User: How does this starting minibinder sit on its target, a DUF2690 domain-containing protein from Streptomycetaceae?

Target: MKRGPMPSIVRSAAKIGAASLMALSAVALSSGSAQANTYPYDGADPASTYCGGTTSTPYSSTLTWGDGSYAGTVYLRYNSGCRTVWAKIVLASPQDACGNASAGMACAEAVVHRNDDGAEMSCYVPQGATSCYTAMLNDANMSSHAEGFLDTAYGTRYAQTSDY

Starting design: DFLPLERYRDVFPKDVLELLDWVRENFDDFPPRFFYSDGNVRIRVRLSASGNVYRARIRLKNGRRFLVRIDRDGDIRVLELQ

Predicted complex (target, then binder):
Amino acid sequence: MKRGPMPSIVRSAAKIGAASLMALSAVALSSGSAQANTYPYDGADPASTYCGGTTSTPYSSTLTWGDGSYAGTVYLRYNSGCRTVWAKIVLASPQDACGNASAGMACAEAVVHRNDDGAEMSCYVPQGATSCYTAMLNDANMSSHAEGFLDTAYGTRYAQTSDY
Amino acid sequence: DFLPLERYRDVFPKDVLELLDWVRENFDDFPPRFFYSDGNVRIRVRLSASGNVYRARIRLKNGRRFLVRIDRDGDIRVLELQ
Repeated sequence: MKRGPMPSIVRSAAKIGAASLMALSAVALSSGSAQANTYPYDGADPASTYCGGTTSTPYSSTLTWGDGSYAGTVYLRYNSGCRTVWAKIVLASPQDACGNASAGMACAEAVVHRNDDGAEMSCYVPQGATSCYTAMLNDANMSSHAEGFLDTAYGTRYAQTSDY
Repeated sequence: DFLPLERYRDVFPKDVLELLDWVRENFDDFPPRFFYSDGNVRIRVRLSASGNVYRARIRLKNGRRFLVRIDRDGDIRVLELQ
């Protein structure tokens, strides 16, 4: 019974999503308020976007394996010219595969999360690589942190930086 | 550490619990990104890069925040943030 009927949140989200899509023409009249919350650097690649200023790492946090040994570091990166943040994750060793539970493989991901509105950008570490970085989020007059995930057959390892 | 969902059944509203169960039961058909917000809850659900875990970020009206892992094998675990 419970699994047959669609939950209210899913029904409401589909209705809101459909209404938002169909009401994009009506919401287009009010898109000014949505555009007032739009930030031009959100989604931009920090490596190919000229920002000037200084790029720094205000905070970082370590990821550990289940036995406590070092697995990698997640970084909250910041540029003062664009006043943007992004996340970077660097692993102690290459990811052999970003796979499935039957293979027992680890899959690493970095996320930058903006607290003010919940905006996020993410990246995953490709097979054979040790790192990835996310697209930028505006952080001017806002608060954000970075998160690192390392998925294993035995659970997800998690690290979070302080907010900047 | 992530803890079993059972530790949080009295914490999450019923409609949130129903959503988590739905994602688990419809793992292969649930969208890779999902967002819902009303006056009581804000929820963002994302499929991991591996395709084997959904992660739900949940903020409740009382301000408490959670990261929920829903594994392909049906295990649901919860980490309370901050």

Advisor: All structures and binding effects here are computed, not measured. Binder Leu19, Trp22 and Phe34 cover a nonpolar target stretch from Pro5 to Ala13. Binder Arg46, Arg55 and Arg57 pair with acidic residues on the target's strands, while Leu67 and Leu79 rest against target Tyr158.

User: What happens to binding when the binder carries Trp22→Tyr and Asp71→Met?

Advisor: Binding is predicted to deteriorate, so the start remains the current lead. Binder Trp22 lies against target Pro5, Met6, Pro7 and Val10, while Asp71 has no stable partner. The mutant cannot be placed reliably, leaving the cause unclear.

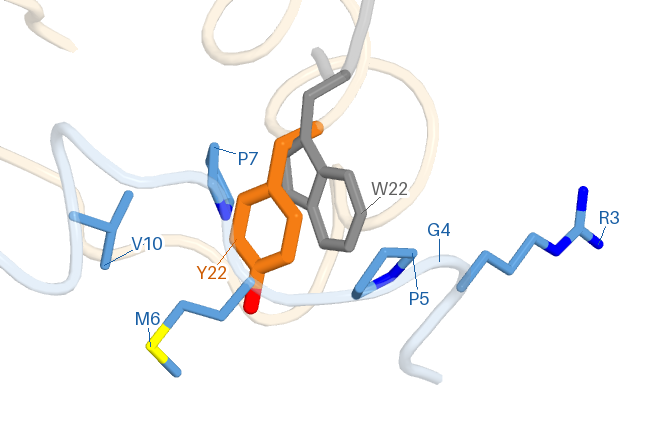
Binder Trp22→Tyr, old side chain gray and new orange, with target Pro5, Met6, Pro7 and Val10 in blue. Here and below, any dashes link polar atoms that lie close in one sampled model; the text goes by what most predictions agree on, which may be fewer bonds.

User: What is the net effect of Asn52→Phe with Asp71→Met?

Advisor: A large predicted gain, making this the current lead. The pose shifts, binder Phe52 settles on target Gly99, which asparagine only grazed, and binder Met71 reaches target Asp151. Added nonpolar contact and one less negative charge near that aspartate may both help.

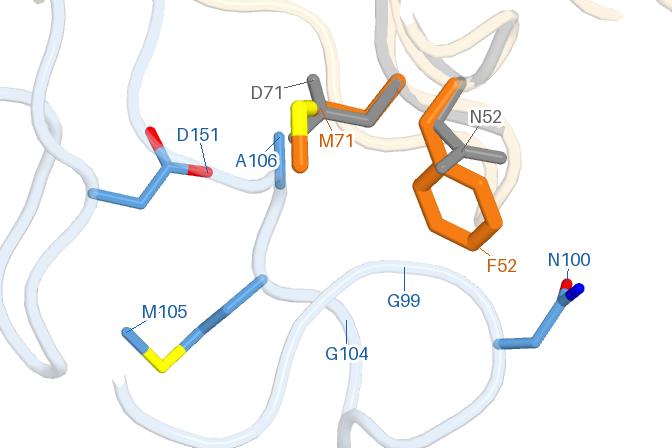
Binder Asn52→Phe and Asp71→Met near target Gly99 and Asp151, with the old binder overlaid on the new pose.

User: Should we expect Trp22→Tyr with Ser48→Asp to improve the binder?

Advisor: No, expect a steep decline. No dependable pose emerges. Binder Trp22 covers target Met6, Pro7 and Val10, and binder Ser48 skims target Glu109, which might repel an aspartate.

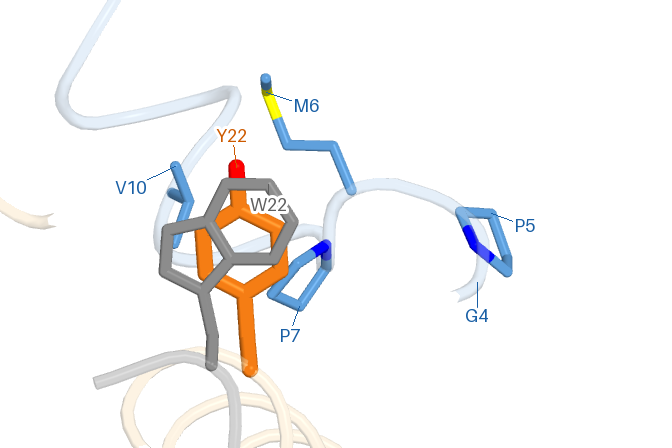
Binder Trp22→Tyr with target Met6, Pro7 and Val10.

User: What happens with Arg57→Gln and Leu81→Gln?

Advisor: Predicted binding deteriorates sharply, and the placement becomes uncertain. Binder Arg57 hydrogen-bonds to target His113 and forms salt bridges with Glu120 and Glu147, whereas binder Leu81 only brushes target Tyr158. The lost charge seems the likelier cause.

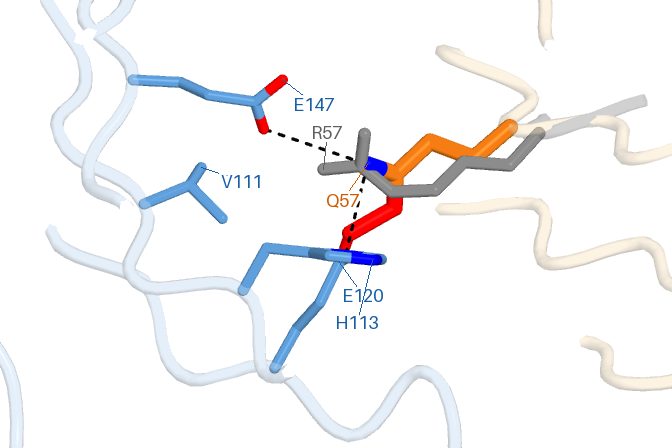
Binder Arg57→Gln with target His113, Glu120 and Glu147.

User: What is the net effect of Trp22→Tyr with Arg33→Tyr?

Advisor: A predicted gain, and both changes join the current lead. Binder Tyr22 keeps tryptophan's contacts with target Met6, Pro7 and Val10, while binder position 33 loses only marginal ones. These contacts do not explain the gain, but Tyr22 evidently fares differently depending on its accompanying changes.

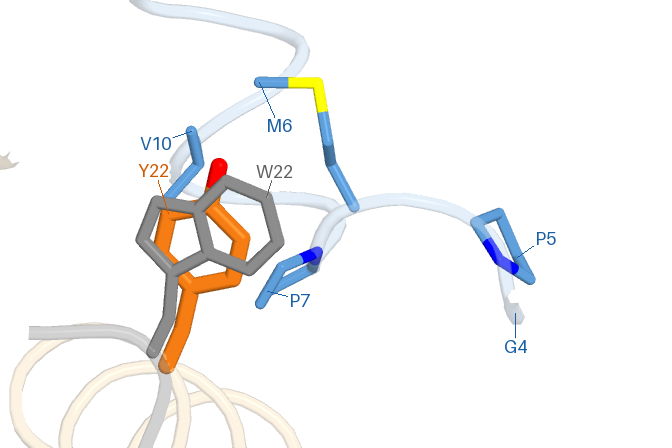
Binder Trp22→Tyr beside target Met6, Pro7 and Val10.

User: Should Asp15→Phe with Arg55→Pro improve the binder?

Advisor: No, expect a large decline. Binder position 15 still touches target Ile9, but Pro55 loses arginine's salt bridges to target Glu109 and Glu120, and the pose moves. Proline may also distort the binder's strand.

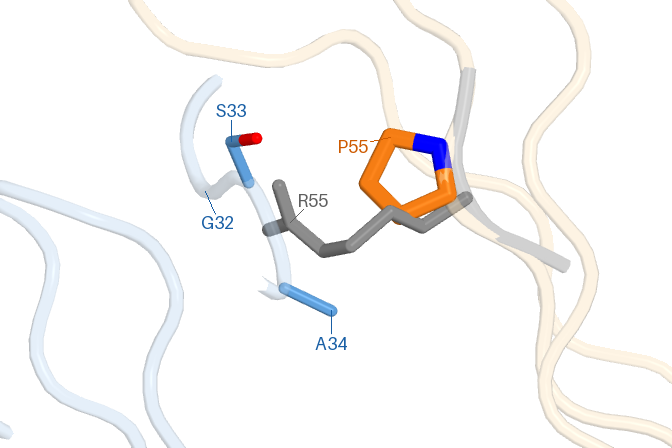
Binder Arg55→Pro near target Gly32, Ser33 and Ala34, with the old binder overlaid on the new pose.

User: What happens with Leu19→Asp and Arg69→Phe?

Advisor: Modelled binding falls steeply, with no trustworthy pose. Binder Leu19 lies against target Ile9, a poor neighbor for a charge. Binder Arg69 pairs with target Asp151, as phenylalanine cannot. Either change could be responsible.

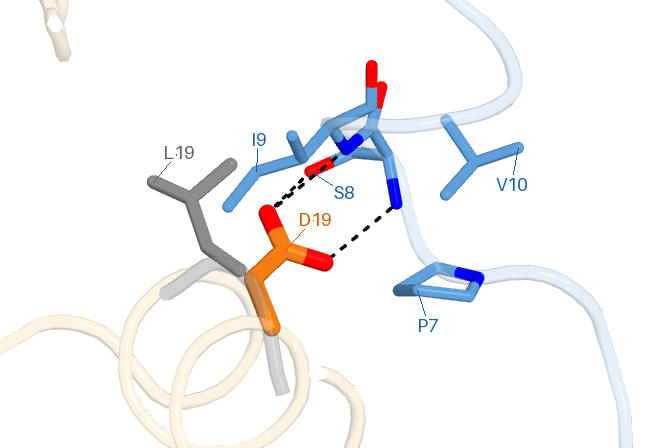
Binder Leu19→Asp with target Pro7, Ile9 and Val10.

User: What is the net effect of Phe2→Leu with Tyr22→Thr?

Advisor: A large predicted loss. In a shifted pose, binder Leu2 keeps target Thr156 but loses Phe149 and Tyr158. Binder Thr22 loses target Met6 and Pro7 and scarcely reaches Val10. The smaller side chains probably cannot cover what the rings did.

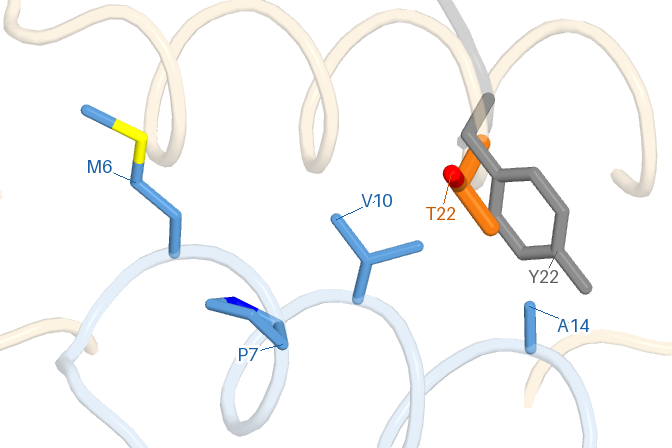
Binder Tyr22→Thr with target Met6, Pro7 and Val10.

User: Should we expect improvement from Asp15→Ile with Tyr22→Leu?

Advisor: No, expect no meaningful change, so the current lead stays. The binder shifts, moving its position 15 from target Ile9 to Ile16, and its position 22 from target Met6, Pro7 and Val10 to Ile9. This new packing may offset contacts lost by binder Leu19 and Phe34.

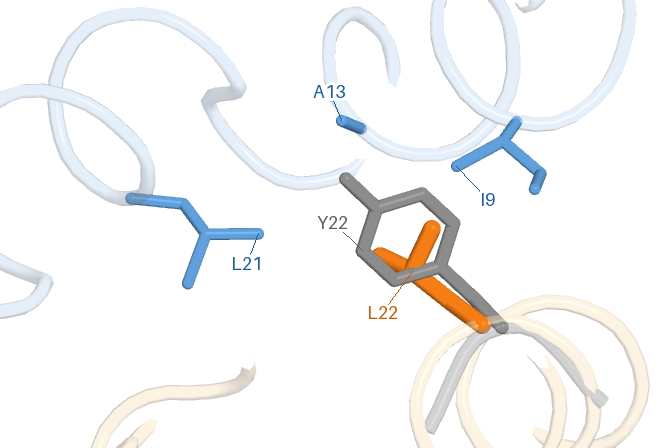
Binder Tyr22→Leu near target Ile9 and Ala13, with the old binder overlaid on the new pose.

User: What happens when the binder carries Arg46→Ala and Arg57→Val?

Advisor: Binding is expected to deteriorate greatly, and the mutant has no clear placement. Both arginines pair with target Glu120, and Arg57 also with target Glu147. Short, neutral side chains presumably leave this acidic patch short of partners.

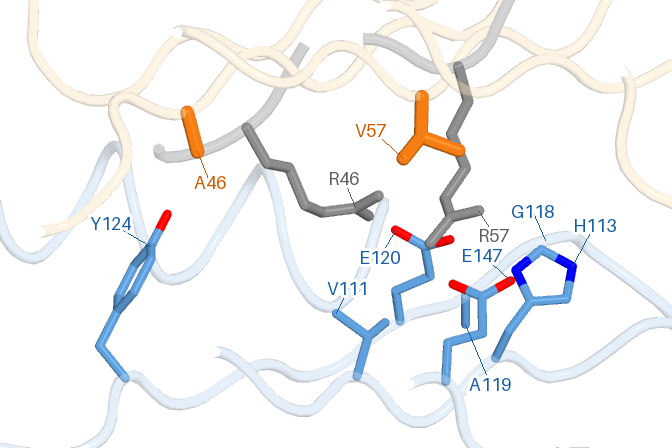
Binder Arg46→Ala and Arg57→Val with target His113, Glu120 and Glu147.

User: What is the net effect of Ala49→Asn with Leu79→Phe?

Advisor: A large loss in predicted binding. Binder Asn49 keeps alanine's contact with target Tyr124, loses Cys123 and adds hydrogen bonds to Ser122. Binder Phe79, like leucine, meets target Tyr158. The contacts do not account for the loss.

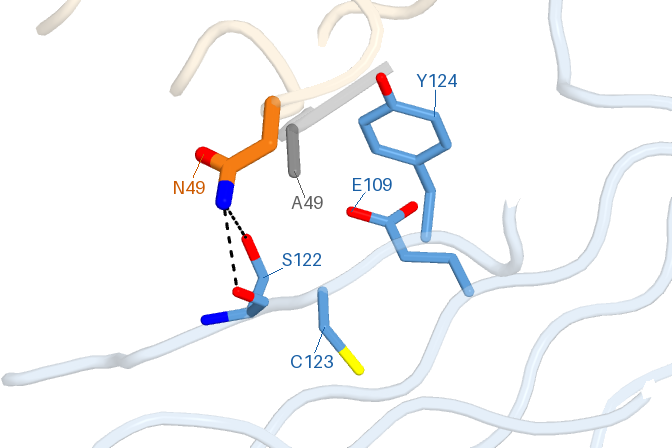
Binder Ala49→Asn with target Ser122, Cys123 and Tyr124.

User: Should Pro32→Ser with Tyr54→Arg improve the binder?

Advisor: Yes, improvement is expected, and this mutant becomes the current lead. Neither position holds a lasting target contact before or after. Elsewhere, binder Tyr36 gains packing against target Ala13, and binder Arg69 against target Asp151, so the benefit may be indirect.

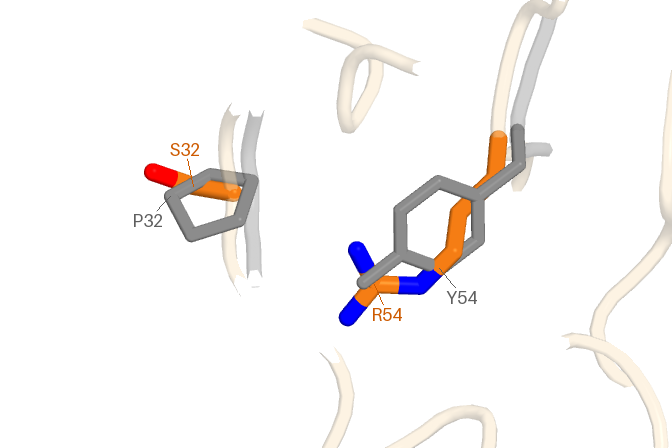
Binder Pro32→Ser and Tyr54→Arg, with no target residue close enough to draw.

User: What happens with Arg46→His and Leu67→Glu?

Advisor: Predicted binding worsens greatly, and the pose is unresolved. Histidine, shorter and mostly neutral, probably cannot replace binder Arg46's salt bridge to target Glu120. Glutamate would put a charge where binder Leu67 meets target Phe149 and Tyr158.

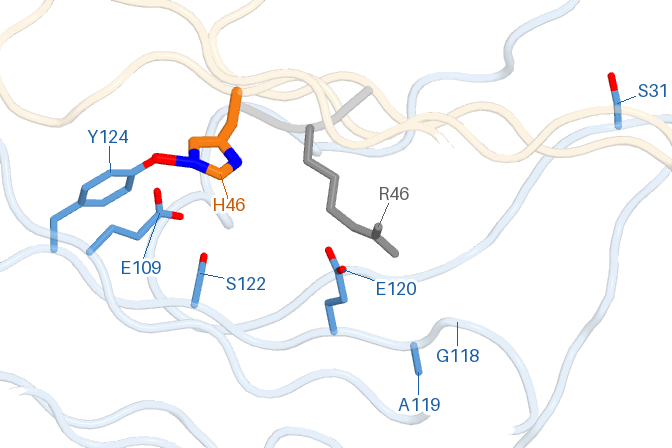
Binder Arg46→His with target Gly118 and Glu120.

User: What is the net effect of Phe34→Val with Arg77→Ile?

Advisor: A large computed loss, without a reliable pose. Binder Phe34 spans target Ile9, Val10 and Ala13, perhaps too much for valine. Binder Arg77 hydrogen-bonds to target Thr156 and the backbone of Thr152 and Gly155, which isoleucine's side chain cannot do.

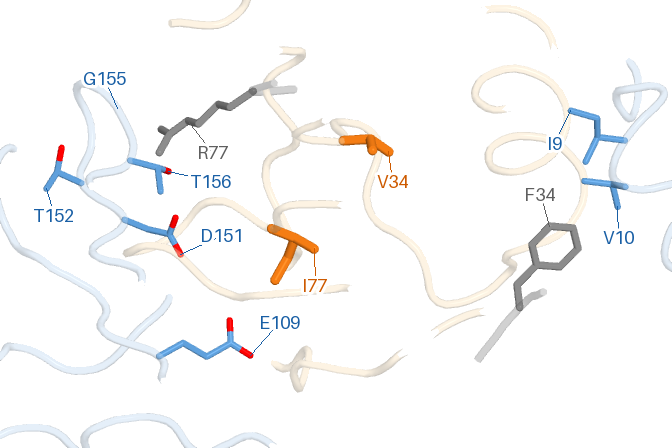
Binder Phe34→Val and Arg77→Ile, overlaid on the earlier pose, with target Ile9, Val10, Thr152 and Thr156.

User: Should we expect improvement from Asn26→Glu with Ser48→Asn?

Advisor: No, expect about the same binding, so neither is kept. Binder Glu26 trades contact with target Lys2 for a salt bridge to Arg3, and binder Asn48 meets target Glu109 more fully than serine did. Binder Phe52 loses target Cys98, possibly cancelling any benefit.

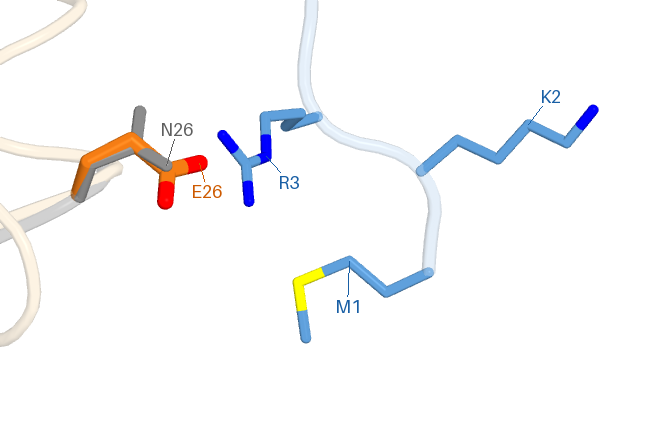
Binder Asn26→Glu with target Met1, Lys2 and Arg3.

User: What happens with Phe30→Ile and Arg77→Asn?

Advisor: Binding is predicted to deteriorate. Binder Ile30 loses a faint contact with target Val10, and binder Asn77, probably too short, loses arginine's hydrogen bonds. Binder Phe34 also leaves target Ile9 and Val10, and new contacts elsewhere apparently do not compensate.

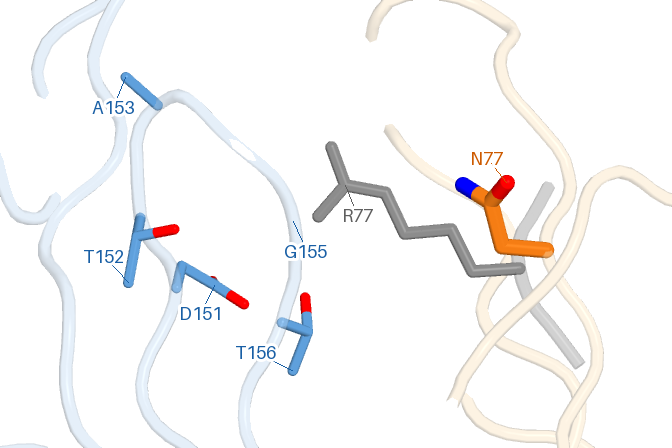
Binder Arg77→Asn with target Thr152, Gly155 and Thr156.

User: Which design comes out best?

Advisor: The one carrying Trp22→Tyr, Pro32→Ser, Arg33→Tyr, Asn52→Phe, Tyr54→Arg and Asp71→Met. It is predicted to bind far better than the start, with a confidently modelled interface.

Final design: DFLPLERYRDVFPKDVLELLDYVRENFDDFPSYFFYSDGNVRIRVRLSASGFVRRARIRLKNGRRFLVRIMRDGDIRVLELQ

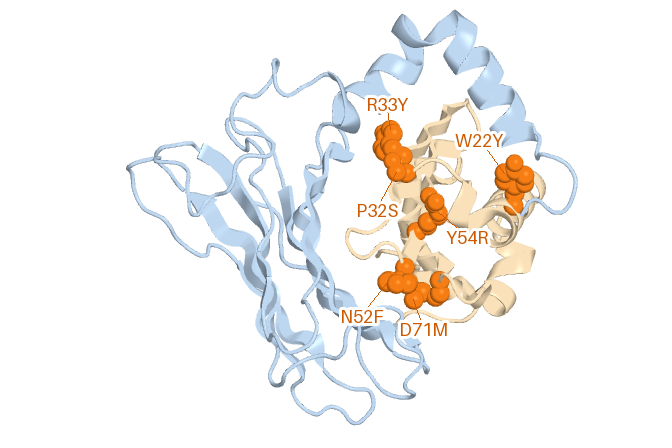
The final complex, target pale blue and binder pale orange, with side chains that differ from the start as orange spheres.

User: What does this target want from a binder?

Advisor: The predictions favor binder arginines at 46, 55, 57 and 69 facing target Glu109, Glu120, Glu147 and Asp151, and another at 77 donating hydrogen bonds around target Thr156.

They also favor bulky nonpolar or aromatic side chains: binder Leu19, Tyr22 and Phe34 against target Met6 to Ala13, and binder Phe2, Leu67 and Leu79 around target Tyr158. The largest predicted gain comes with binder Phe52 and Met71 together, beside target Gly99 and Asp151.

Because the changes come in pairs, individual roles remain inferences. Still, the predictions argue against removing those arginines, putting acids on the nonpolar patches, shrinking the binder's rings at 2 and 34, or placing proline in a contacting strand.